# Substitutions in an antibody Fv against ARHGEF33

The starting design is an antibody Fv that sits across a mostly helical surface of human Rho guanine nucleotide exchange factor 33 (ARHGEF33), held mainly by its heavy chain. The structures and binding effects described here may be plausible, but they are computed, not measured.

Target sequence: KRQTVALELLESERKYVINISLILKIKATFQGSDGKRNSKERSLFPGSLRYLVQQHLDLLHALQERVLKWPRQGVLGDLFLKLTNDENNFLDYYVAYLRDLPECISLVHVVVLKEGDEEIKSDIYTLFFHIVQRIPEYLIHLQNVLKFTEQEHPDYYLLLVCVQRLRVFISHYTLL

Starting Fv: VH: QVQLVESGGGVVQPGRSLRLSCTASGFTFSWYWMHWVRQAPAKGLEWVAWISMDGRYKYYADSVKGRFTFSRDNSQDTLYLQLNSLRPEDTAVYYCARQSFYETGYDAFDIWGQGTMVTVSS VL: AIRMTQSPSSFSASTGDRVTITCRASESISNYVAWYQQKSGKAPKFLIYAASTLQSGVPSRFSGSGSGTDFTLTINSLQSEDFATYYCQQYDSYPYTFGQGTRVEIT

Here is the predicted structure of the unmutated complex.
């Protein structure tokens, strides 16, 4: 049962990382197409975007190693503890992302993409929002794993700390 | 195991058309952005075009824009490059390439086909 | 488009030599550089990404460094299978561009 919900988390992370990879490719079209690279691409996309995408990808690779070779006492909490550790700065980069995002959305609204149309603008908005929602989604996934984790399991207290950290983050930064 | 195989190259006269194909195997094709890269005889590599996972987004090098059309069929794990209005300077080996983003987080090319030769001469 | 300039265009070396190839971008591209090895008649082989990170399965005698505009590929203790042409590539912005190549030849 724990393995089933761990596989759901892995599959969710795969889908998430693949989807957000599109935003980096769209960003690259702005950097080179017109020779106005620095003024436009800096304003249209959050500065922490590349860092966050890399961190999500690193998490995906760690999850694949852990979940696909799932031992009888599989542990996930250490991966998320490492991710949310103060030394990693991951959550701080999410704060920076959230602060940049309103301006980026506004500029995308008024900028005509070179080969773009309303669908491309809608896709950018959707992808920006996927990154916003991923922290609450991690909380839900970890709560599901914890639901099937007995107090004696080595993962129990690791997951409790992770869940608490994510709850505090969400409450402080009001992911509206 | 992971493999890309190009086909459809040949010798044609200027102004004619060719359609190149690239068939993928050994990986989940629909998860990857794909590219074409070409190499003229005794010259370096030139990026030609990319296509998004679902085929909705495409971008072309200026040297081929308006003449080449990139498409994909995810149900057959196959890429297509339609080469129209061919010129002698389009003579090259054409490689399809897989973008490494899913593996590395970066847009390098981790898997290449062996290439198909296109020769444009009168 | 961002121009990638490699140097030297070719040189001769012996097995065991330390080889250094440089690549210069016409504008800053952070660390968005990859290196490829190409043997005659073959497709390019992926060696390095992010300027300095070795692809899985690449021998540790290969290393990369640099940031911004100046990048290097180094082969410590050249082996017989390393005689090939090497390309740098930027992937900071479209169009993605390659250096003109550096051919490493046996003395």
């Amino acid at each position: 049962k724990r393995q089933t919900v761990a596989l759901e988390l892995l599959e969710s992370e795969r889908k998430y990382v693949i989807n957000i990879s599109l935003i980096l490719k769209i960003k690259a079209t702005f950097q080179g197409s017109d020779g106005k690279r620095n003024s436009k691409e800096r304003s249209l996309f959050p500065g922490s975007l590349r860092y966050l995408v890399q961190q999500h990808l690193d998490l995906l690779h760690a999850l694949q190693e852990r979940v696909l070779k799932w031992p009888r006492q599989g542990v996930l909490g250490d991966l998320f503890l490492k991710l949310t550790n103060d030394e990693n700065n991951f959550l701080d980069y999410y704060v920076a992302y959230l602060r940049d995002l309103p301006e980026c959305i506004s500029l995308v609204h008024v900028v005509v993409l070179k080969e773009g149309d309303e669908e491309i603008k809608s896709d950018i908005y959707t992808l920006f929002f996927h990154i916003v929602q991923r922290i609450p989604e991690y909380l839900i996934h970890l709560q599901n794993v914890l639901k099937f984790t007995e107090q004696e399991h080595p993962d129990y207290y690791l997951l409790l700390v992770c869940v608490q950290r994510l709850r505090v983050f969400i409450s402080h930064y009001t992911l509206l | 195991q992971v493999q890309l195989v190009e086909s459809g190259g040949g010798v044609v006269q200027p102004g004619r058309s060719l359609r190149l194909s690239c068939t993928a195997s050994g990986f989940t094709f629909s998860w990857y952005w794909m590219h074409w890269v070409r190499q003229a005889p005794a010259k370096g590599l030139e990026w030609v075009a990319w296509i998004s996972m679902d085929g909705r987004y495409k971008y072309y090098a200026d040297s081929v824009k308006g003449r080449f059309t990139f498409s994909r069929d995810n149900s057959q794990d196959t890429l297509y490059l339609q080469l129209n209005s061919l010129r002698p300077e389009d003579t090259a080996v054409y490689y399809c390439a897989r973008q490494s983003f899913y593996e590395t987080g970066y847009d390098a090319f981790d898997i290449w086909g062996q290439g198909t030769m296109v020769t444009v001469s009168s | 488009a961002i121009r990638m300039t490699q140097s030297p265009s070719s040189f001769s070396a012996s097995t065991g030599d330390r080889v250094t190839i440089t690549c210069r971008a016409s504008e800053s591209i952070s660390n968005y550089v990859a290196w490829y090895q190409q043997k005659s008649g073959k497709a390019p082989k992926f060696l390095i990404y992010a300027a300095s990170t070795l692809q899985s399965g690449v021998p540790s005698r290969f290393s990369g460094s640099g940031s911004g505009t100046d990048f290097t590929l180094t082969i410590n203790s050249l082996q017989s299978e390393d005689f090939a042409t090497y390309y740098c590539q930027q992937y900071d912005s479209y169009p993605y561009t390659f250096g003109q190549g550096t051919r490493v030849e046996i003395t």

Antibody residues carry the prefix H: (heavy) or L: (light), and target residues have none. Numbering runs sequentially along each chain.

In CDR-H1, H:Trp31 lies against Arg14 and Ile18, and H:Trp33 against Leu22 and Lys25. CDR-H2 reaches Asp123 through H:Arg56 and H:Tyr57. CDR-H3 sets H:Phe101 and H:Tyr102 onto the helices and pairs H:Asp107 with Lys25. The light chain adds L:Tyr32 against Arg50 and L:Tyr94 against Ala28 and Thr29. This is our first reference, the best design so far, on which each new design is built and against which it is judged.

## The CDR-L1 edge and the heavy-chain loops

The first design, L:Ser28Tyr, is a far poorer predicted binder. The serine has no lasting contact with the target, yet with tyrosine the complex can no longer be modelled reliably. The contacts do not explain this.

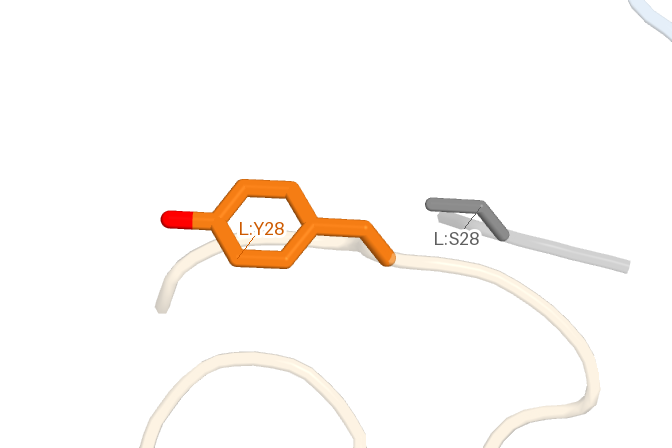
L:Ser28Tyr, with the old side chain in gray and the new in orange; target residues, blue in other close-ups, are too distant to appear. Only one of the repeated predictions is pictured each time, with dashes for its possible hydrogen bonds; only those that persist from model to model count as bonds in the text.

Combining H:Trp31Tyr with H:Phe101Leu is predicted to be very harmful. Both shrink side chains that cover helical surface, the tryptophan at Arg14 and Ile18 and the phenylalanine at Ser21, Leu24 and Val53. The Fv's placement becomes uncertain, perhaps through lost packing, but this design cannot apportion the blame.

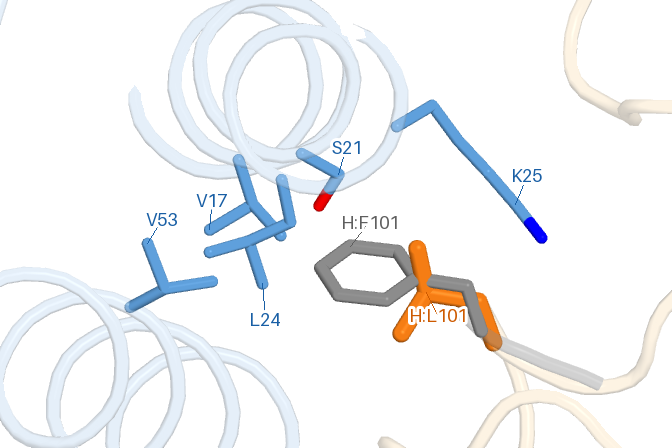
H:Phe101Leu, with target Val17, Ser21, Leu24, Lys25 and Val53.

H:Tyr106Trp with L:Ser28Asn also gives a much poorer predicted binder. H:Tyr106 only grazes Arg50 and Gln54, and L:Ser28 has no regular partner. The larger indole might fit badly, but there is no trustworthy model of the new complex, and either substitution could be responsible.

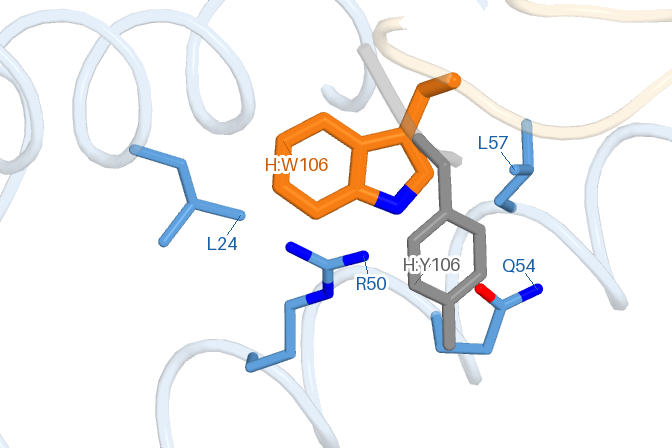
H:Tyr106Trp, with target Leu24, Arg50, Gln54 and Leu57.

Next, H:Met53Tyr with L:Ser28Gly is predicted to be very helpful. Where the methionine rests on Ile18 alone, the tyrosine covers Ile18 and Asn19 and hydrogen-bonds to the latter. Nearby, H:Tyr57 gains contact with Glu119. The glycine, like the serine, makes no stable contact. A ring with a polar tip seems well suited to a hydrophobic residue beside an amide, although an effect of glycine on its own loop cannot be excluded. Both substitutions enter the reference.

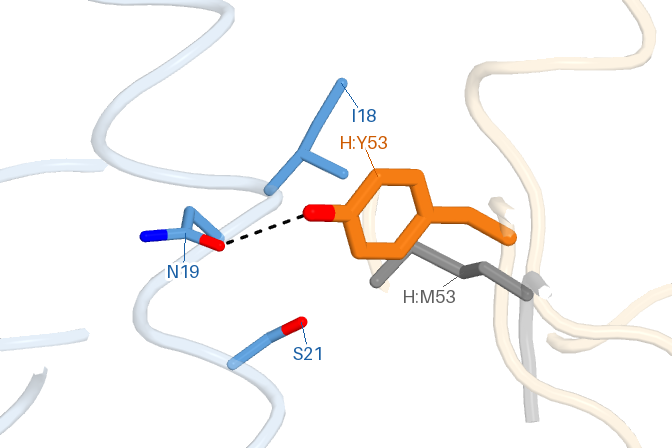
H:Met53Tyr, with target Ile18, Asn19 and Ser21.

The reversion H:Tyr53Met, together with H:Tyr106Phe, makes a far poorer predicted binder. It removes the tyrosine that engages Asn19 and strips the hydroxyl from H:Tyr106, which in the reference leans on Arg50. No convincing binding mode remains, and the two effects cannot be separated.

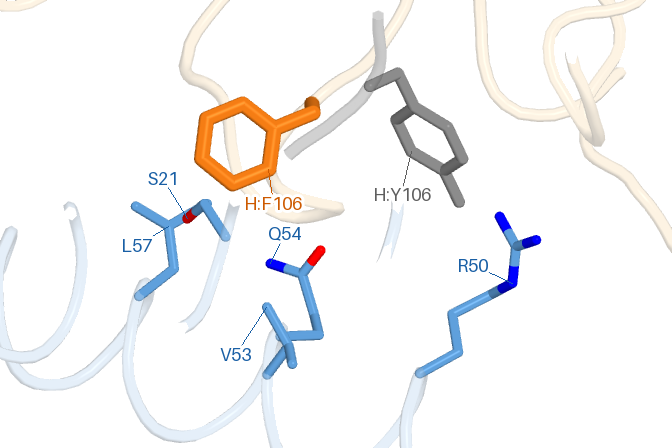
H:Tyr106Phe, with target Ser21, Arg50, Val53, Gln54 and Leu57.

Pairing H:Tyr53Met with H:Trp33Asn is likewise predicted to be very harmful. In the reference, H:Trp33 hydrogen-bonds to Ser21 and spreads over Leu22 and Lys25, more surface than asparagine is likely to cover. Again the Fv cannot be placed with confidence. Both designs that restore methionine are consistent with a preference for H:Tyr53, but neither isolates it.

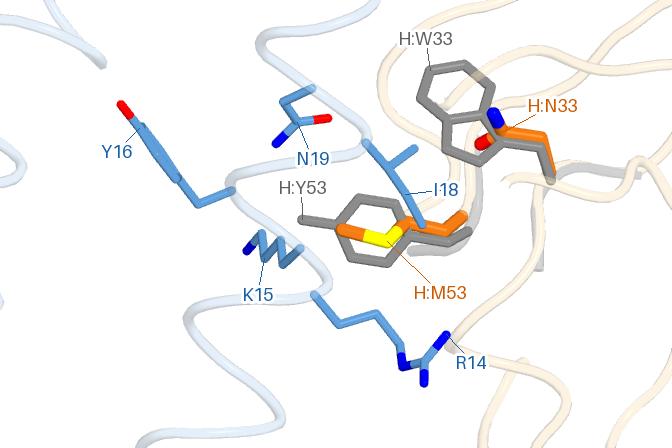
H:Tyr53Met and H:Trp33Asn, with the old binder overlaid on the new pose, near target Arg14, Lys15, Tyr16, Ile18 and Asn19.

## The base of CDR-H2 and the tip of CDR-H3

On its own, H:Trp50Asn yields a much poorer predicted binder. The tryptophan lies against Lys25, while the asparagine design gives no dependable structure to show what replaces that contact or whether its loss is the cause.

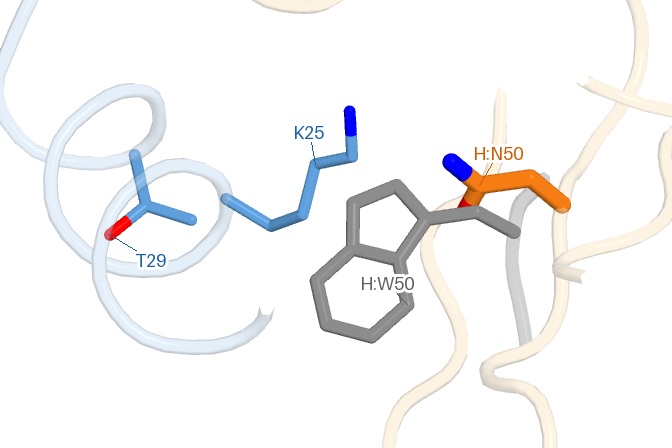
H:Trp50Asn, with target Lys25 and Thr29.

In CDR-H3, H:Tyr102His is predicted to be strongly harmful. The tyrosine hydrogen-bonds to Arg14 and Gln64, nestles against Arg14, Ile18 and Leu60, and makes a backbone hydrogen bond with His61. Histidine leaves the binding mode unresolved, probably because its shorter, more polar side chain cannot span these partners.

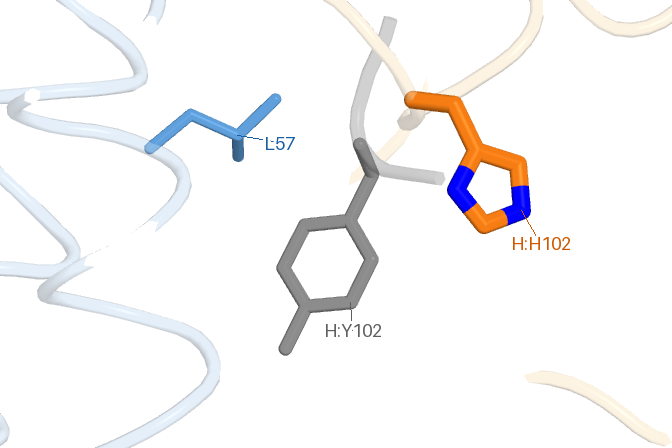
H:Tyr102His, with the old binder overlaid on the new pose, near target Leu57.

Back in CDR-H2, H:Trp50Ser is predicted to be harmless but no improvement, so the reference stays. Serine gives up the Lys25 contact. Elsewhere, the hydrogen bonds from H:Trp33 to Ser21 and H:Tyr53 to Asn19 disappear, H:Tyr57 trades Glu119 for Ile26, and H:Tyr102 gains packing against Gln64. The indole therefore looks dispensable, and lost bulk alone cannot explain the asparagine result.

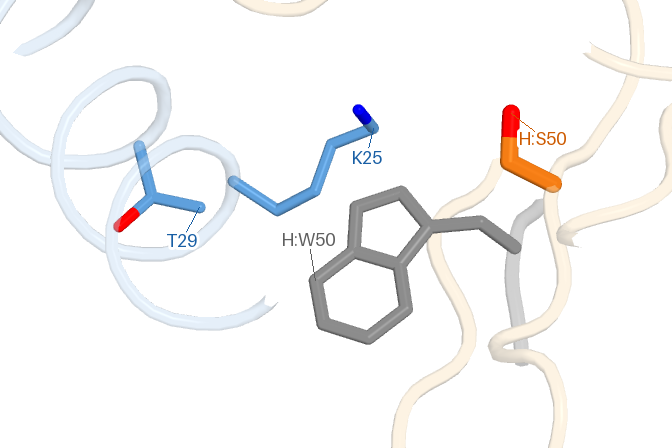
H:Trp50Ser, with target Lys25 and Thr29.

With H:Trp50Asp, the Fv is a far better predicted binder. Packing against Lys25 gives way to a salt bridge, and L:Tyr96 gains a hydrogen bond to the same lysine. H:Tyr102 settles against Gln64, while H:Trp33 loses its bond to Ser21 and H:Tyr57 its contact with Glu119. Aspartate and asparagine are nearly the same shape, so their opposite outcomes suggest that the negative charge is what counts. This design becomes the reference.

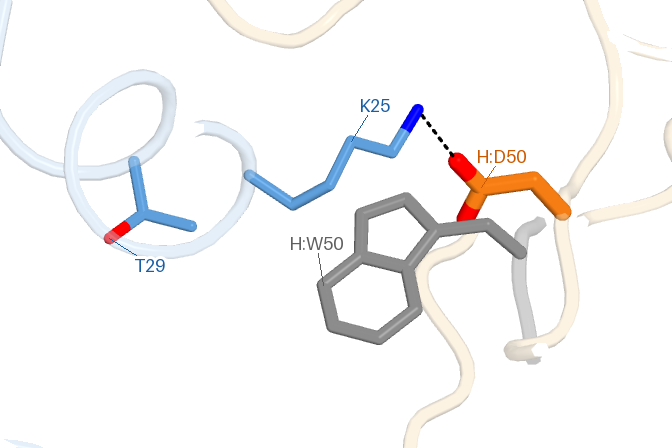
H:Trp50Asp, with target Lys25 and Thr29.

## The surface around Ser21 and Lys25

H:Phe101Leu, this time alone, is predicted to be harmful. Phenylalanine touches both Ser21 and Val53, whereas leucine reaches only Ser21, and neighbouring H:Tyr102 loses its packing against Gln64. A new main-chain hydrogen bond between L:Tyr94 and Ser33 apparently does not compensate. The position seems to need the reach of an aromatic ring.

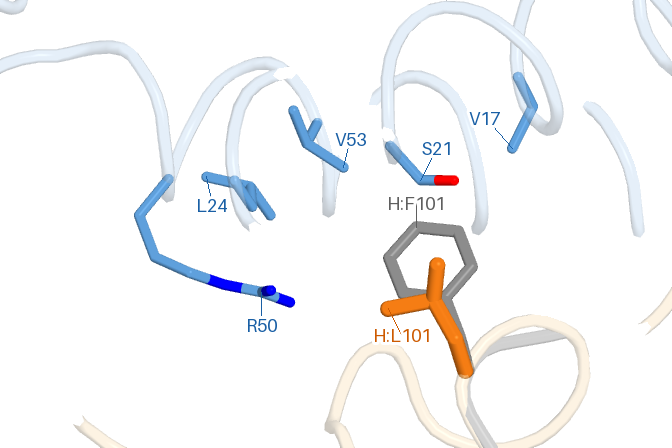
H:Phe101Leu, with target Val17, Ser21, Leu24, Arg50 and Val53.

H:Gln99Asp gives a slightly better predicted binder and is carried into the reference. The glutamine's hydrogen bond to Lys25 becomes a salt bridge. H:Trp33 regains its bond to Ser21, H:Phe101 picks up Leu24, and H:Thr104 forms a backbone hydrogen bond with Gln54, though L:Tyr94 loses its hydrogen bond to Lys25. The gain may be small because H:Asp50 and H:Asp107 already balance the lysine's charge.

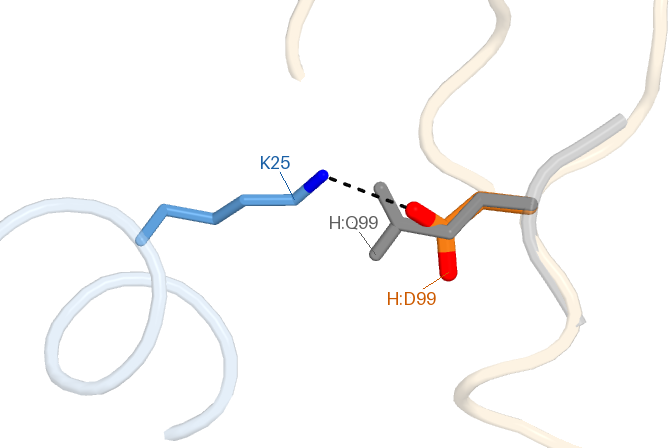
H:Gln99Asp, with target Lys25.

H:Trp33Asp is predicted to be about neutral and is not kept. It exchanges the Ser21 hydrogen bond and the packing over Leu22 and Lys25 for another salt bridge to Lys25. CDR-H2 adds contacts, with H:Tyr53 reaching Leu22, H:Arg56 bonding to Asn19 and H:Tyr57 meeting Ile26. However, L:Tyr32 leaves Arg50 and L:Tyr96 loses its bond to Lys25. The gains and losses appear to cancel.

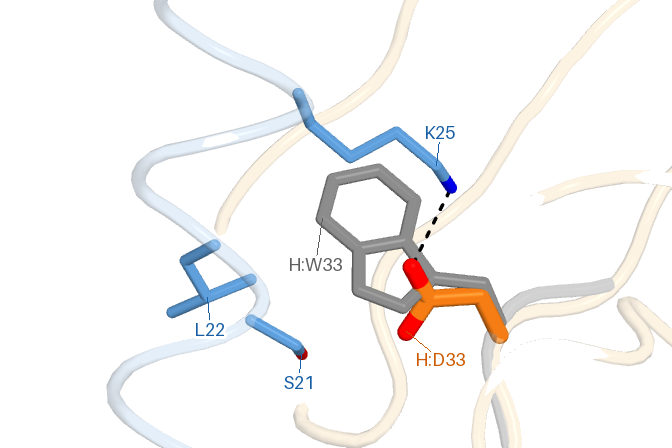
H:Trp33Asp, with target Ser21, Leu22 and Lys25.

Together, H:Phe101Trp and L:Asp92Ser leave predicted binding essentially unchanged, and the reference stands. Tryptophan keeps the phenylalanine's contacts with Ser21, Leu24 and Val53, but not Val17. L:Asp92 has a salt bridge to Arg42, whereas serine merely brushes Ala28 and Ser33. L:Glu27 gains a salt bridge to Lys36 and L:Gly28 a backbone hydrogen bond to Ser33, while H:Tyr53 loses its bond to Asn19 and L:Tyr32 its contact with Arg50. Each substitution may be harmless, or one may offset the other.

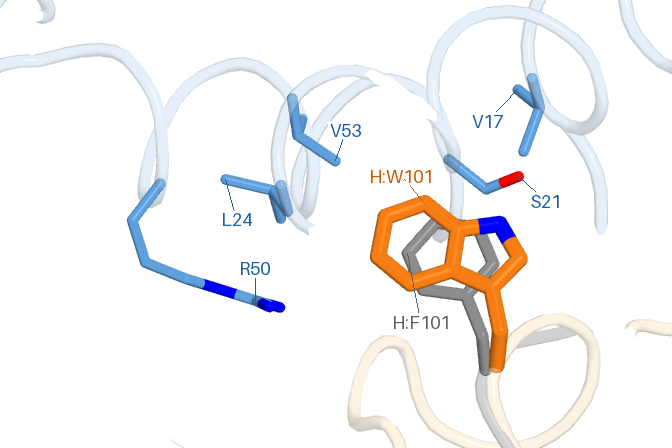
H:Phe101Trp, with target Val17, Ser21, Leu24, Arg50 and Val53.

## The whole interface

The best design carries H:Trp50Asp, H:Met53Tyr, H:Gln99Asp and L:Ser28Gly. It is a far better predicted binder than the start, with a confidently modelled interface.

Final Fv: VH: QVQLVESGGGVVQPGRSLRLSCTASGFTFSWYWMHWVRQAPAKGLEWVADISYDGRYKYYADSVKGRFTFSRDNSQDTLYLQLNSLRPEDTAVYYCARDSFYETGYDAFDIWGQGTMVTVSS VL: AIRMTQSPSSFSASTGDRVTITCRASEGISNYVAWYQQKSGKAPKFLIYAASTLQSGVPSRFSGSGSGTDFTLTINSLQSEDFATYYCQQYDSYPYTFGQGTRVEIT

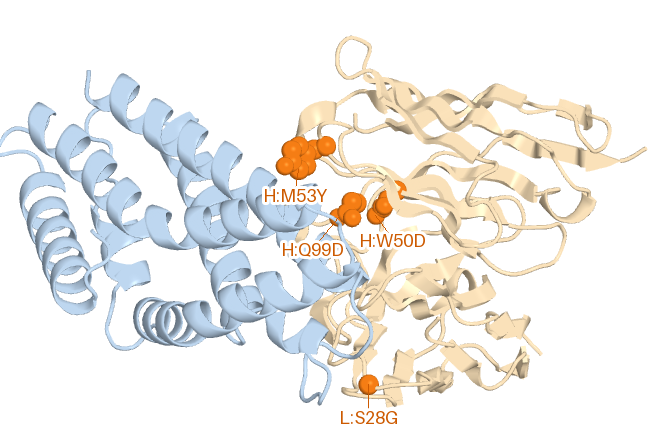
The final complex, with the target in pale blue, the Fv in pale orange and side chains that differ from the start as orange spheres.

The predictions favor negative charge around the target's Lys25. Alongside H:Asp107, H:Asp50 brings a large gain and H:Asp99 a slight one, while a further acid in place of H:Trp33 brings none.

On the surrounding helices they favor aromatic side chains: H:Tyr102 reaching Arg14, Ile18, Leu60 and Gln64, H:Phe101 spanning Ser21 and Val53, and probably H:Tyr53 over Ile18 and Asn19. H:Trp31, H:Arg56 and H:Tyr57 also hold the target in the final model, though none is tested alone.

They argue against shortening H:Tyr102 to histidine or H:Phe101 to leucine, and against asparagine in place of H:Asp50. Even at the edge they favor caution: a small residue such as L:Gly28 is a safer choice than tyrosine, despite having no lasting contact with the target.